The target is ferrous iron transport protein A from Aquificota, or one domain of it. The binding site spans strands, loops and helices, mixing charged side chains with hydrophobic patches.

Target sequence: MNLEEVKVGAEVMIQDLIGKEEVLRRVEAMGLRRGRKVEVLQKVGRVILLKLNNSRLAISRDIAKNIFVK

Starting nanobody: QVQLVESGGALVQPGGSLRLSCAASGFTVYSNSMRWYRQAPGKEREWVAGIVRYSSIKKYEDSVKGRFTISRDDARNTVYLQMNSLKPEDTAVYYCAKGNGDGFTEDNLYWGQGTQVTVSS

Here is the predicted structure of the unmutated complex.
Amino acid sequence: MNLEEVKVGAEVMIQDLIGKEEVLRRVEAMGLRRGRKVEVLQKVGRVILLKLNNSRLAISRDIAKNIFVK
Amino acid sequence: QVQLVESGGALVQPGGSLRLSCAASGFTVYSNSMRWYRQAPGKEREWVAGIVRYSSIKKYEDSVKGRFTISRDDARNTVYLQMNSLKPEDTAVYYCAKGNGDGFTEDNLYWGQGTQVTVSS
């Protein structure tokens, strides 16, 4: 499943990024790489708030569709 | 040793169809997310389609959605790109690619050598 489909409160592990190069470069620059665990904290409109390690970051639902998790 | 060999590229008329193949060795296509890219003359290489490892989940760039289909044959260790309703703007060298390590950007992929697709009347 992709990260946009993950329910609030769930923690998942990043397996793959698939999509346009410019989008993947942005995702990787935020620290979202294979093997990283992220928790979905909140979904507000078209934005998803994530917890990664001790940091929070916001991504769009459209970007989240490029991130495949288990 | 990782190898990716694309084939099936040809000259076709607009509206035509082609099936590209990517024969893989040194790894299994089921356990690696596989991708198709293309590069038209004078343009940057662009992502076209992907298939997620251990699944049947597929993703397409908007301009090919509904016309192209990515698929995988685990027994033959081969990935395919079925291209229908071809347009002149689909003219490009087509490459298949797999991940290499932790990254997913072009610098972190293994690449095939490519196969030329030309759509012209």
């Amino acid at each position: 499943m992709n990260l946009e489909e993950v329910k609030v409160g769930a923690e998942v592990m990043i397996q793959d990024l698939i999509g346009k190069e410019e989008v993947l470069r942005r995702v990787e620059a935020m620290g979202l790489r294979r093997g990283r665990k992220v928790e979905v904290l909140q979904k507000v409109g078209r934005v998803i708030l994530l917890k990664l390690n001790n940091s929070r970051l916001a991504i769009s639902r459209d970007i989240a569709k490029n991130i495949f998790v288990k | 040793q990782v190898q990716l060999v694309e084939s099936g590229g040809a000259l076709v008329q607009p509206g035509g169809s082609l099936r590209l193949s990517c024969a893989a060795s040194g790894f299994t296509v089921y356990s690696n997310s596989m991708r198709w890219y293309r590069q038209a003359p004078g343009k940057e290489r662009e992502w076209v389609a992907g298939i997620v490892r251990y699944s049947s989940i597929k993703k397409y760039e908007d301009s090919v959605k509904g016309r192209f289909t990515i698929s995988r044959d685990d027994a033959r260790n081969t990935v395919y790109l079925q291209m229908n309703s071809l347009k002149p703007e689909d003219t490009a060298v087509y490459y298949c690619a797999k991940g290499n390590g932790d990254g997913f950007t072009e610098d972190n992929l293994y690449w095939g050598q490519g196969t030329q697709v030309t759509v012209s009347s």

Numbering runs sequentially along each chain, without an antibody scheme, and all substitutions are in the binder. The structures and binding effects are computed estimates that only experiments could confirm.

What does R35→K + E106→D do? R35 in CDR1 forms a salt bridge with target D16 and hydrogen-bonds to the L17 backbone, while E106 in CDR3 lies against target E21.

Prediction: Predicted binding is reduced. D106 gains a salt bridge to target R25, but K35 makes neither of arginine's bonds, which may outweigh it.

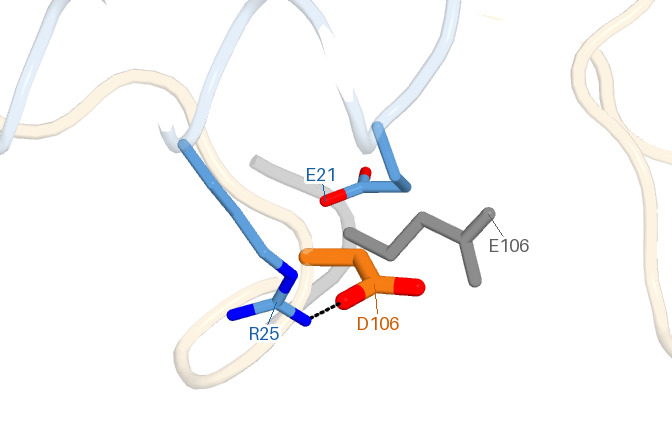
E106→D beside target E21 and R25, with the old side chain gray, the new one orange and target residues blue. These views use one predicted model apiece and draw its polar contacts as dashes; the discussion ignores those that don't recur across predictions.

How does G101→D + E106→Y fare? In CDR3, G101 grazes target R34, and E106 contacts target E21 through side chain and backbone.

Prediction: This is a predicted gain, and the design becomes the parent sequence. D101 forms a salt bridge with target R34, and Y106 keeps both E21 contacts. An acid near that arginine may help, although neither substitution is isolated.

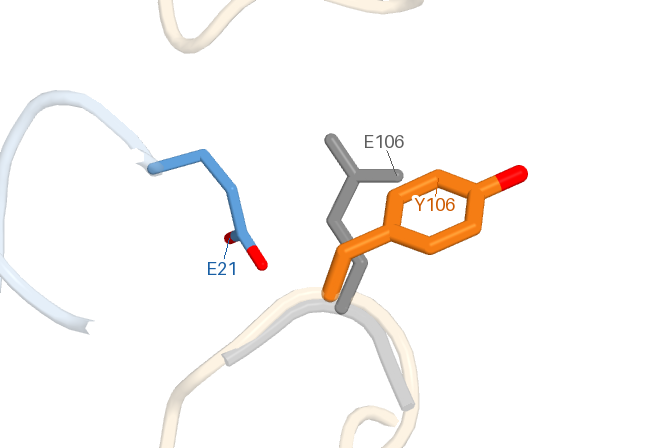
E106→Y beside target E21.

What about D101→P + Y106→F, at the residues holding target R34 and E21?

Prediction: The modelled interaction gets weaker. Neither new residue makes a lasting contact, the binder shifts, and its F104 leaves target D16, L17 and R34. Proline may bend CDR3 unfavorably.

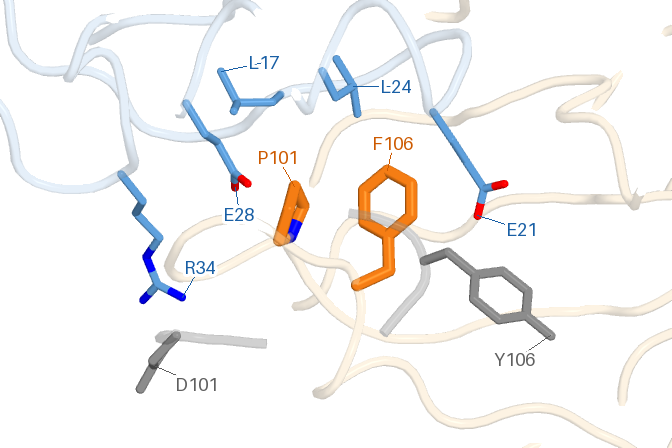
D101→P + Y106→F with target L17, E21, L24, E28 and R34.

What follows from G99→S + F104→V in CDR3? G99 has no stable contact, while F104 rests on target Q15, D16, L17 and R34 and bonds to E28 through its backbone.

Prediction: Predicted binding is improved, and both substitutions join the parent sequence. S99 hydrogen-bonds to target R34. V104 keeps the backbone bond and settles against target L17 and L24, which may suit a compact aliphatic group. Either change could be responsible.

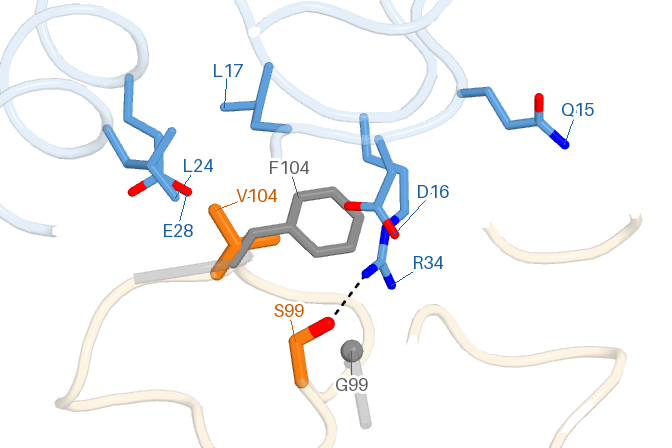
G99→S + F104→V with target Q15, D16, L17, L24, E28 and R34.

What happens with R53→A + S99→P? R53 in CDR2 bonds to target Q15 and leans on R34, the partner of binder S99.

Prediction: The predicted loss is large. A53 keeps only a backbone bond to target Q15, and P99 loses R34. Binder D101 and V104 also lose their bonds, suggesting that proline distorts the loop.

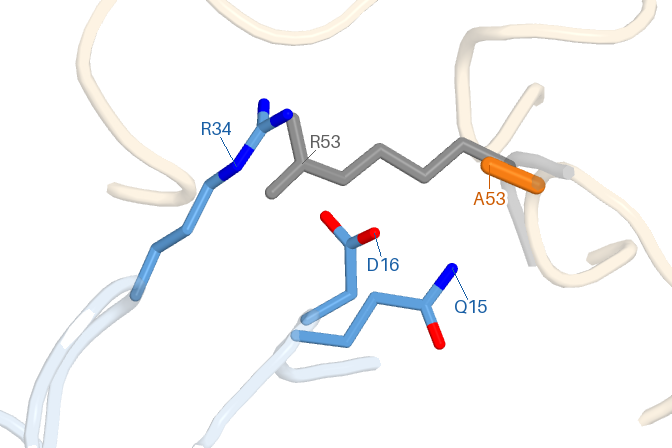
R53→A with target Q15, D16 and R34.

And G50→I + N100→D? G50 in CDR2 just reaches target I18, and N100 in CDR3 brushes target R34.

Prediction: This is expected to be a much weaker binder. No reliable binding arrangement emerges, so contacts cannot explain it, though isoleucine might be too bulky here.

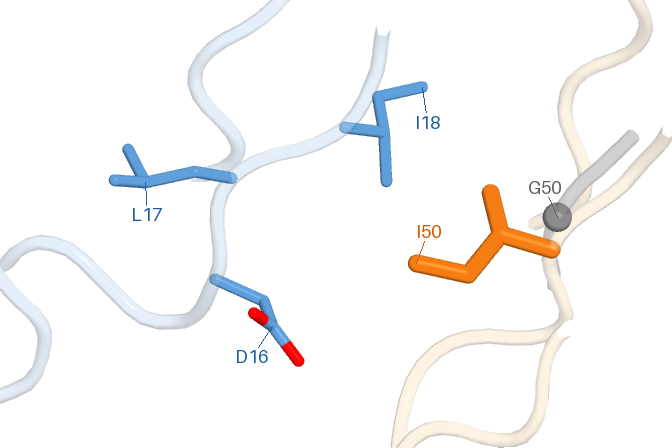
G50→I with target D16, L17 and I18.

How does R53→Y + V104→G compare? R53 contacts target Q15 and R34, while V104 meets target L17, L24 and E28.

Prediction: Predicted binding is reduced. Y53 preserves the bonds to target Q15, but G104 only skims E28. Losing valine's hydrophobic packing is a plausible cause.

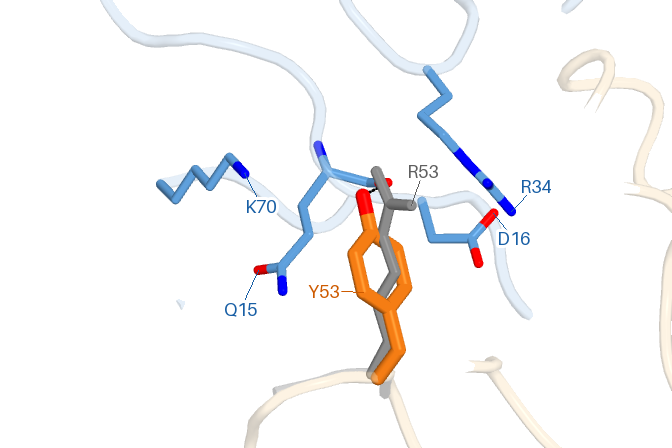
R53→Y with target Q15, D16, R34 and K70.

What does R53→I + S99→W do, given that the old residues hydrogen-bond to target Q15 and R34, respectively?

Prediction: The modelled interaction gets much weaker. I53 lies against target Q15 and D16, and W99 against D16, L17 and R34. The old hydrogen bonds disappear, as does the one from binder V104 to target E28, and added bulk apparently cannot compensate.

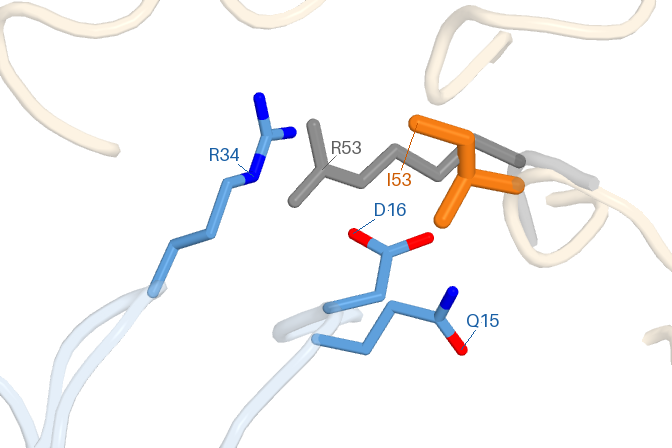
R53→I with target Q15, D16 and R34.

What about N100→D + T105→Y? N100 lightly touches target R34, and T105 in CDR3 nestles among target helix residues E21, L24 and R25.

Prediction: The result is a predicted loss. D100 has no steady partner, Y105 meets target E28 instead, and binder R35 loses its salt bridge to target D16. Tyrosine may be too large for threonine's niche.

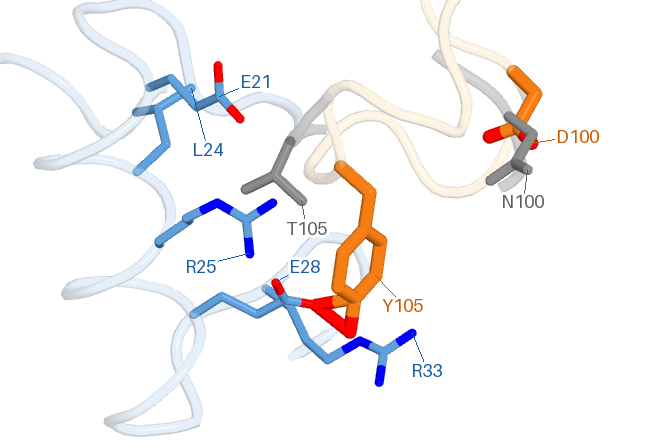
N100→D + T105→Y with target E21, L24, R25, E28 and R33.

What comes of R35→K + I57→P? R35 bonds to target D16 and L17, and I57 in CDR2 rests on target F68.

Prediction: Predicted binding is sharply reduced. Contacts with target L17 and F68 survive, but K35 again misses D16. Lysine seems unable to span both partners as arginine's broad tip does, and proline may also strain CDR2.

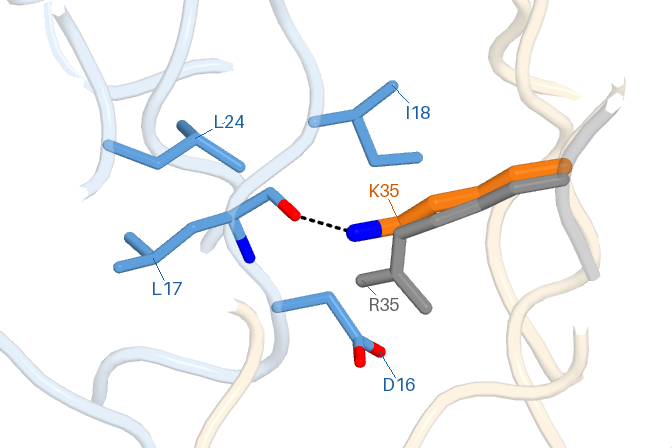
R35→K with target D16, L17, I18 and L24.

How does G50→A + D101→A fare? G50 grazes target I18, and D101 pairs with target R34.

Prediction: Predicted binding is essentially unchanged, and the parent sequence stays. A50 presses on target I18, while A101 gives up the salt bridge. The effects may cancel, or both may be small.

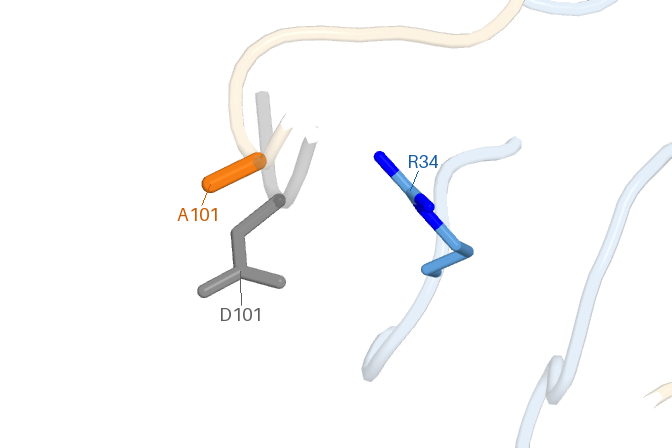
D101→A beside target R34.

And R53→S + D101→G, where R53 lies along target Q15 and R34, and D101 pairs with that same arginine?

Prediction: A weaker binder is expected. S53 hydrogen-bonds to target Q15 and the G101 backbone to target R34, probably too little to replace the lost packing and salt bridge.

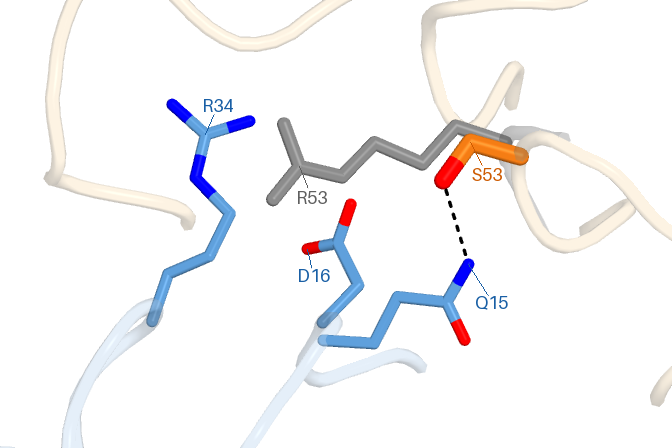
R53→S with target Q15, D16 and R34.

What happens with D101→E + Y106→E? D101 forms its salt bridge with target R34, and Y106 sits against target E21.

Prediction: The modelled interaction gets stronger, making this the parent sequence. E101 scarcely reaches target R34, and E106 keeps the backbone bond to target E21 while bringing like charges together, so their own contacts do not explain the gain. Binder V104 adds packing against target E28 and R34, perhaps reflecting a better-seated loop.

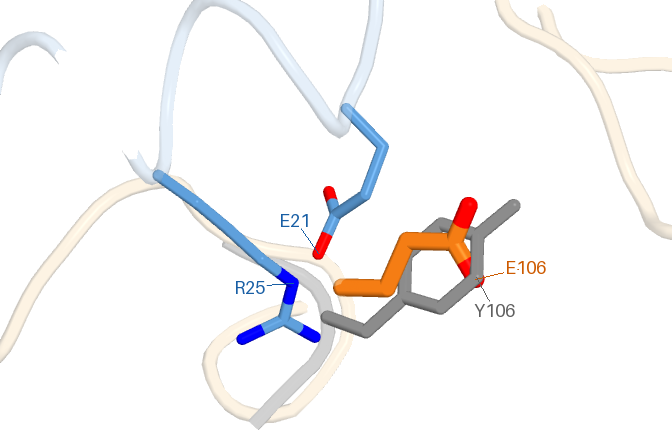
Y106→E with target E21 and R25.

What does T105→K + E106→Y do? T105 fits against target E21, L24 and R25, and the E106 backbone bonds to target E21.

Prediction: A large predicted loss follows. K105 only brushes target E28, while Y106 moves over to target D16, L17, L24 and E28, and binder V104 loses L17. Since tyrosine was tolerated at 106 earlier, lysine is the likelier trigger of this rearrangement.

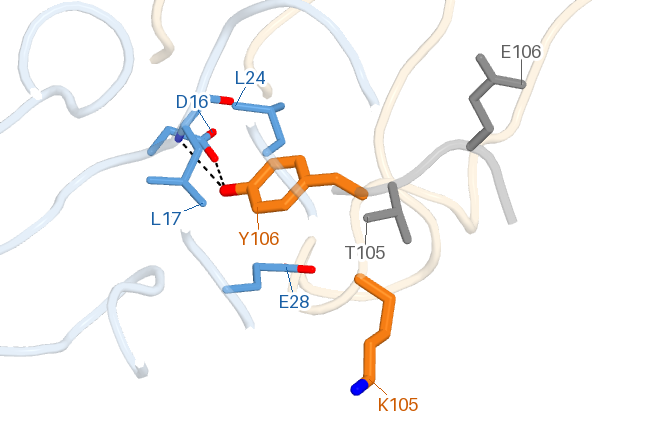
T105→K + E106→Y with target D16, L17, L24 and E28, the old binder laid onto the new pose.

How does R53→K + G103→K compare? R53 now bonds to the target's Q15 backbone and D16 side chain, while G103 in CDR3 skims target E28, R33 and R34.

Prediction: This is expected to be a far weaker binder. K53 lacks the salt bridge to target D16 and sits near positive R34. K103 takes over packing on target E28 from binder V104. Either lysine may fit poorly beside the target's arginines.

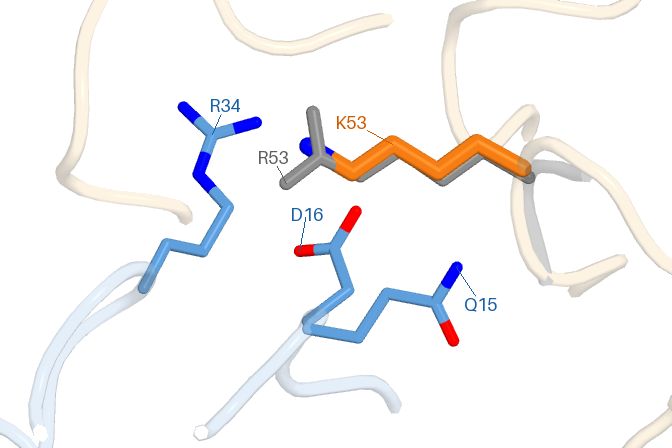
R53→K with target Q15, D16 and R34.

What about S33→R + R53→E? S33 in CDR1 hydrogen-bonds to target D16, which also pairs with binder R53.

Prediction: Predicted binding is greatly reduced, with no dependable structure to inspect. Crowding at 33 and charge repulsion between binder E53 and target D16 are possible causes.

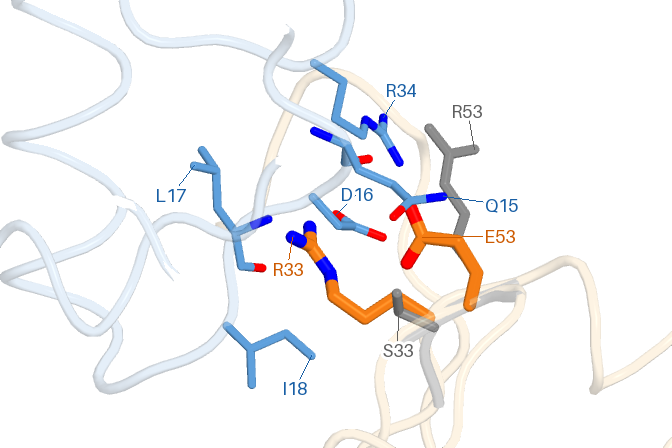
S33→R + R53→E laid onto the earlier design's pose, with target Q15, D16, L17, I18 and R34.

What follows from R53→T + V104→H? R53 holds target Q15 and D16, and V104 sits among target L17, L24, E28 and R34.

Prediction: The modelled interaction gets far weaker. T53 hydrogen-bonds to target D16, and H104 leans on that aspartate while losing L24. Binder S33 and R35 both lose their bonds to it, suggesting that the new residues disrupt this polar network.

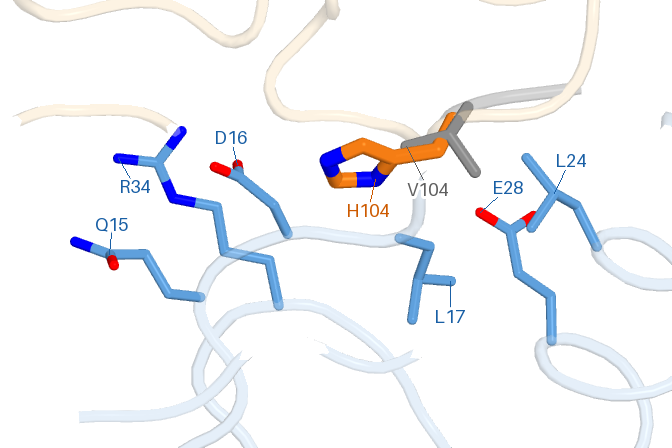
V104→H with target Q15, D16, L17, L24, E28 and R34.

The best design overall carries G99→S + G101→E + F104→V, with position 106 back at its original glutamate. It is predicted to bind far more strongly than the start, through a confidently modelled interface.

Final sequence: QVQLVESGGALVQPGGSLRLSCAASGFTVYSNSMRWYRQAPGKEREWVAGIVRYSSIKKYEDSVKGRFTISRDDARNTVYLQMNSLKPEDTAVYYCAKSNEDGVTEDNLYWGQGTQVTVSS

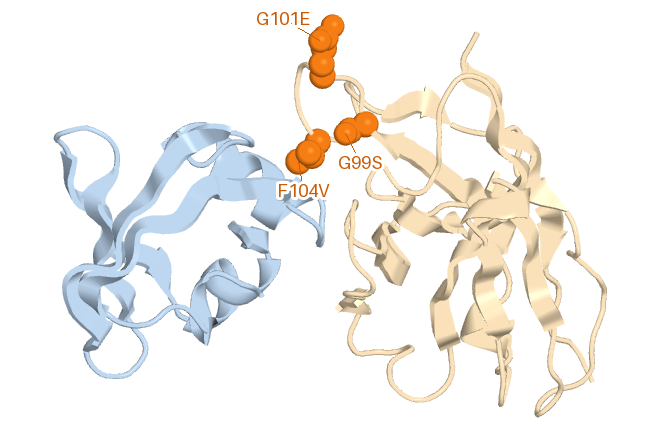
The final complex, with the target pale blue, the binder pale orange and side chains that differ from the start as orange spheres.

The predictions favor a binder that surrounds target D16 with S33, R35 and R53. Every design replacing either arginine fares worse, though always alongside a second substitution. In CDR3, they favor a small polar S99 for target R34, a compact hydrophobic V104 for target L17 and L24, and a modest T105 against the helix. Positions 101 and 106 are more permissive, with glutamate at both in the best design. Binder W47, V52 and K59 cover target I18, I57 meets target F68, and E61 pairs with target K20, but of these only I57 is varied.

The predictions disfavor designs with proline at 57, 99 or 101, bulky residues at 50, 99 or 105, or glycine or histidine at 104. A new contact seldom appears to repay disturbing the bonds around target D16 or the seating of CDR3.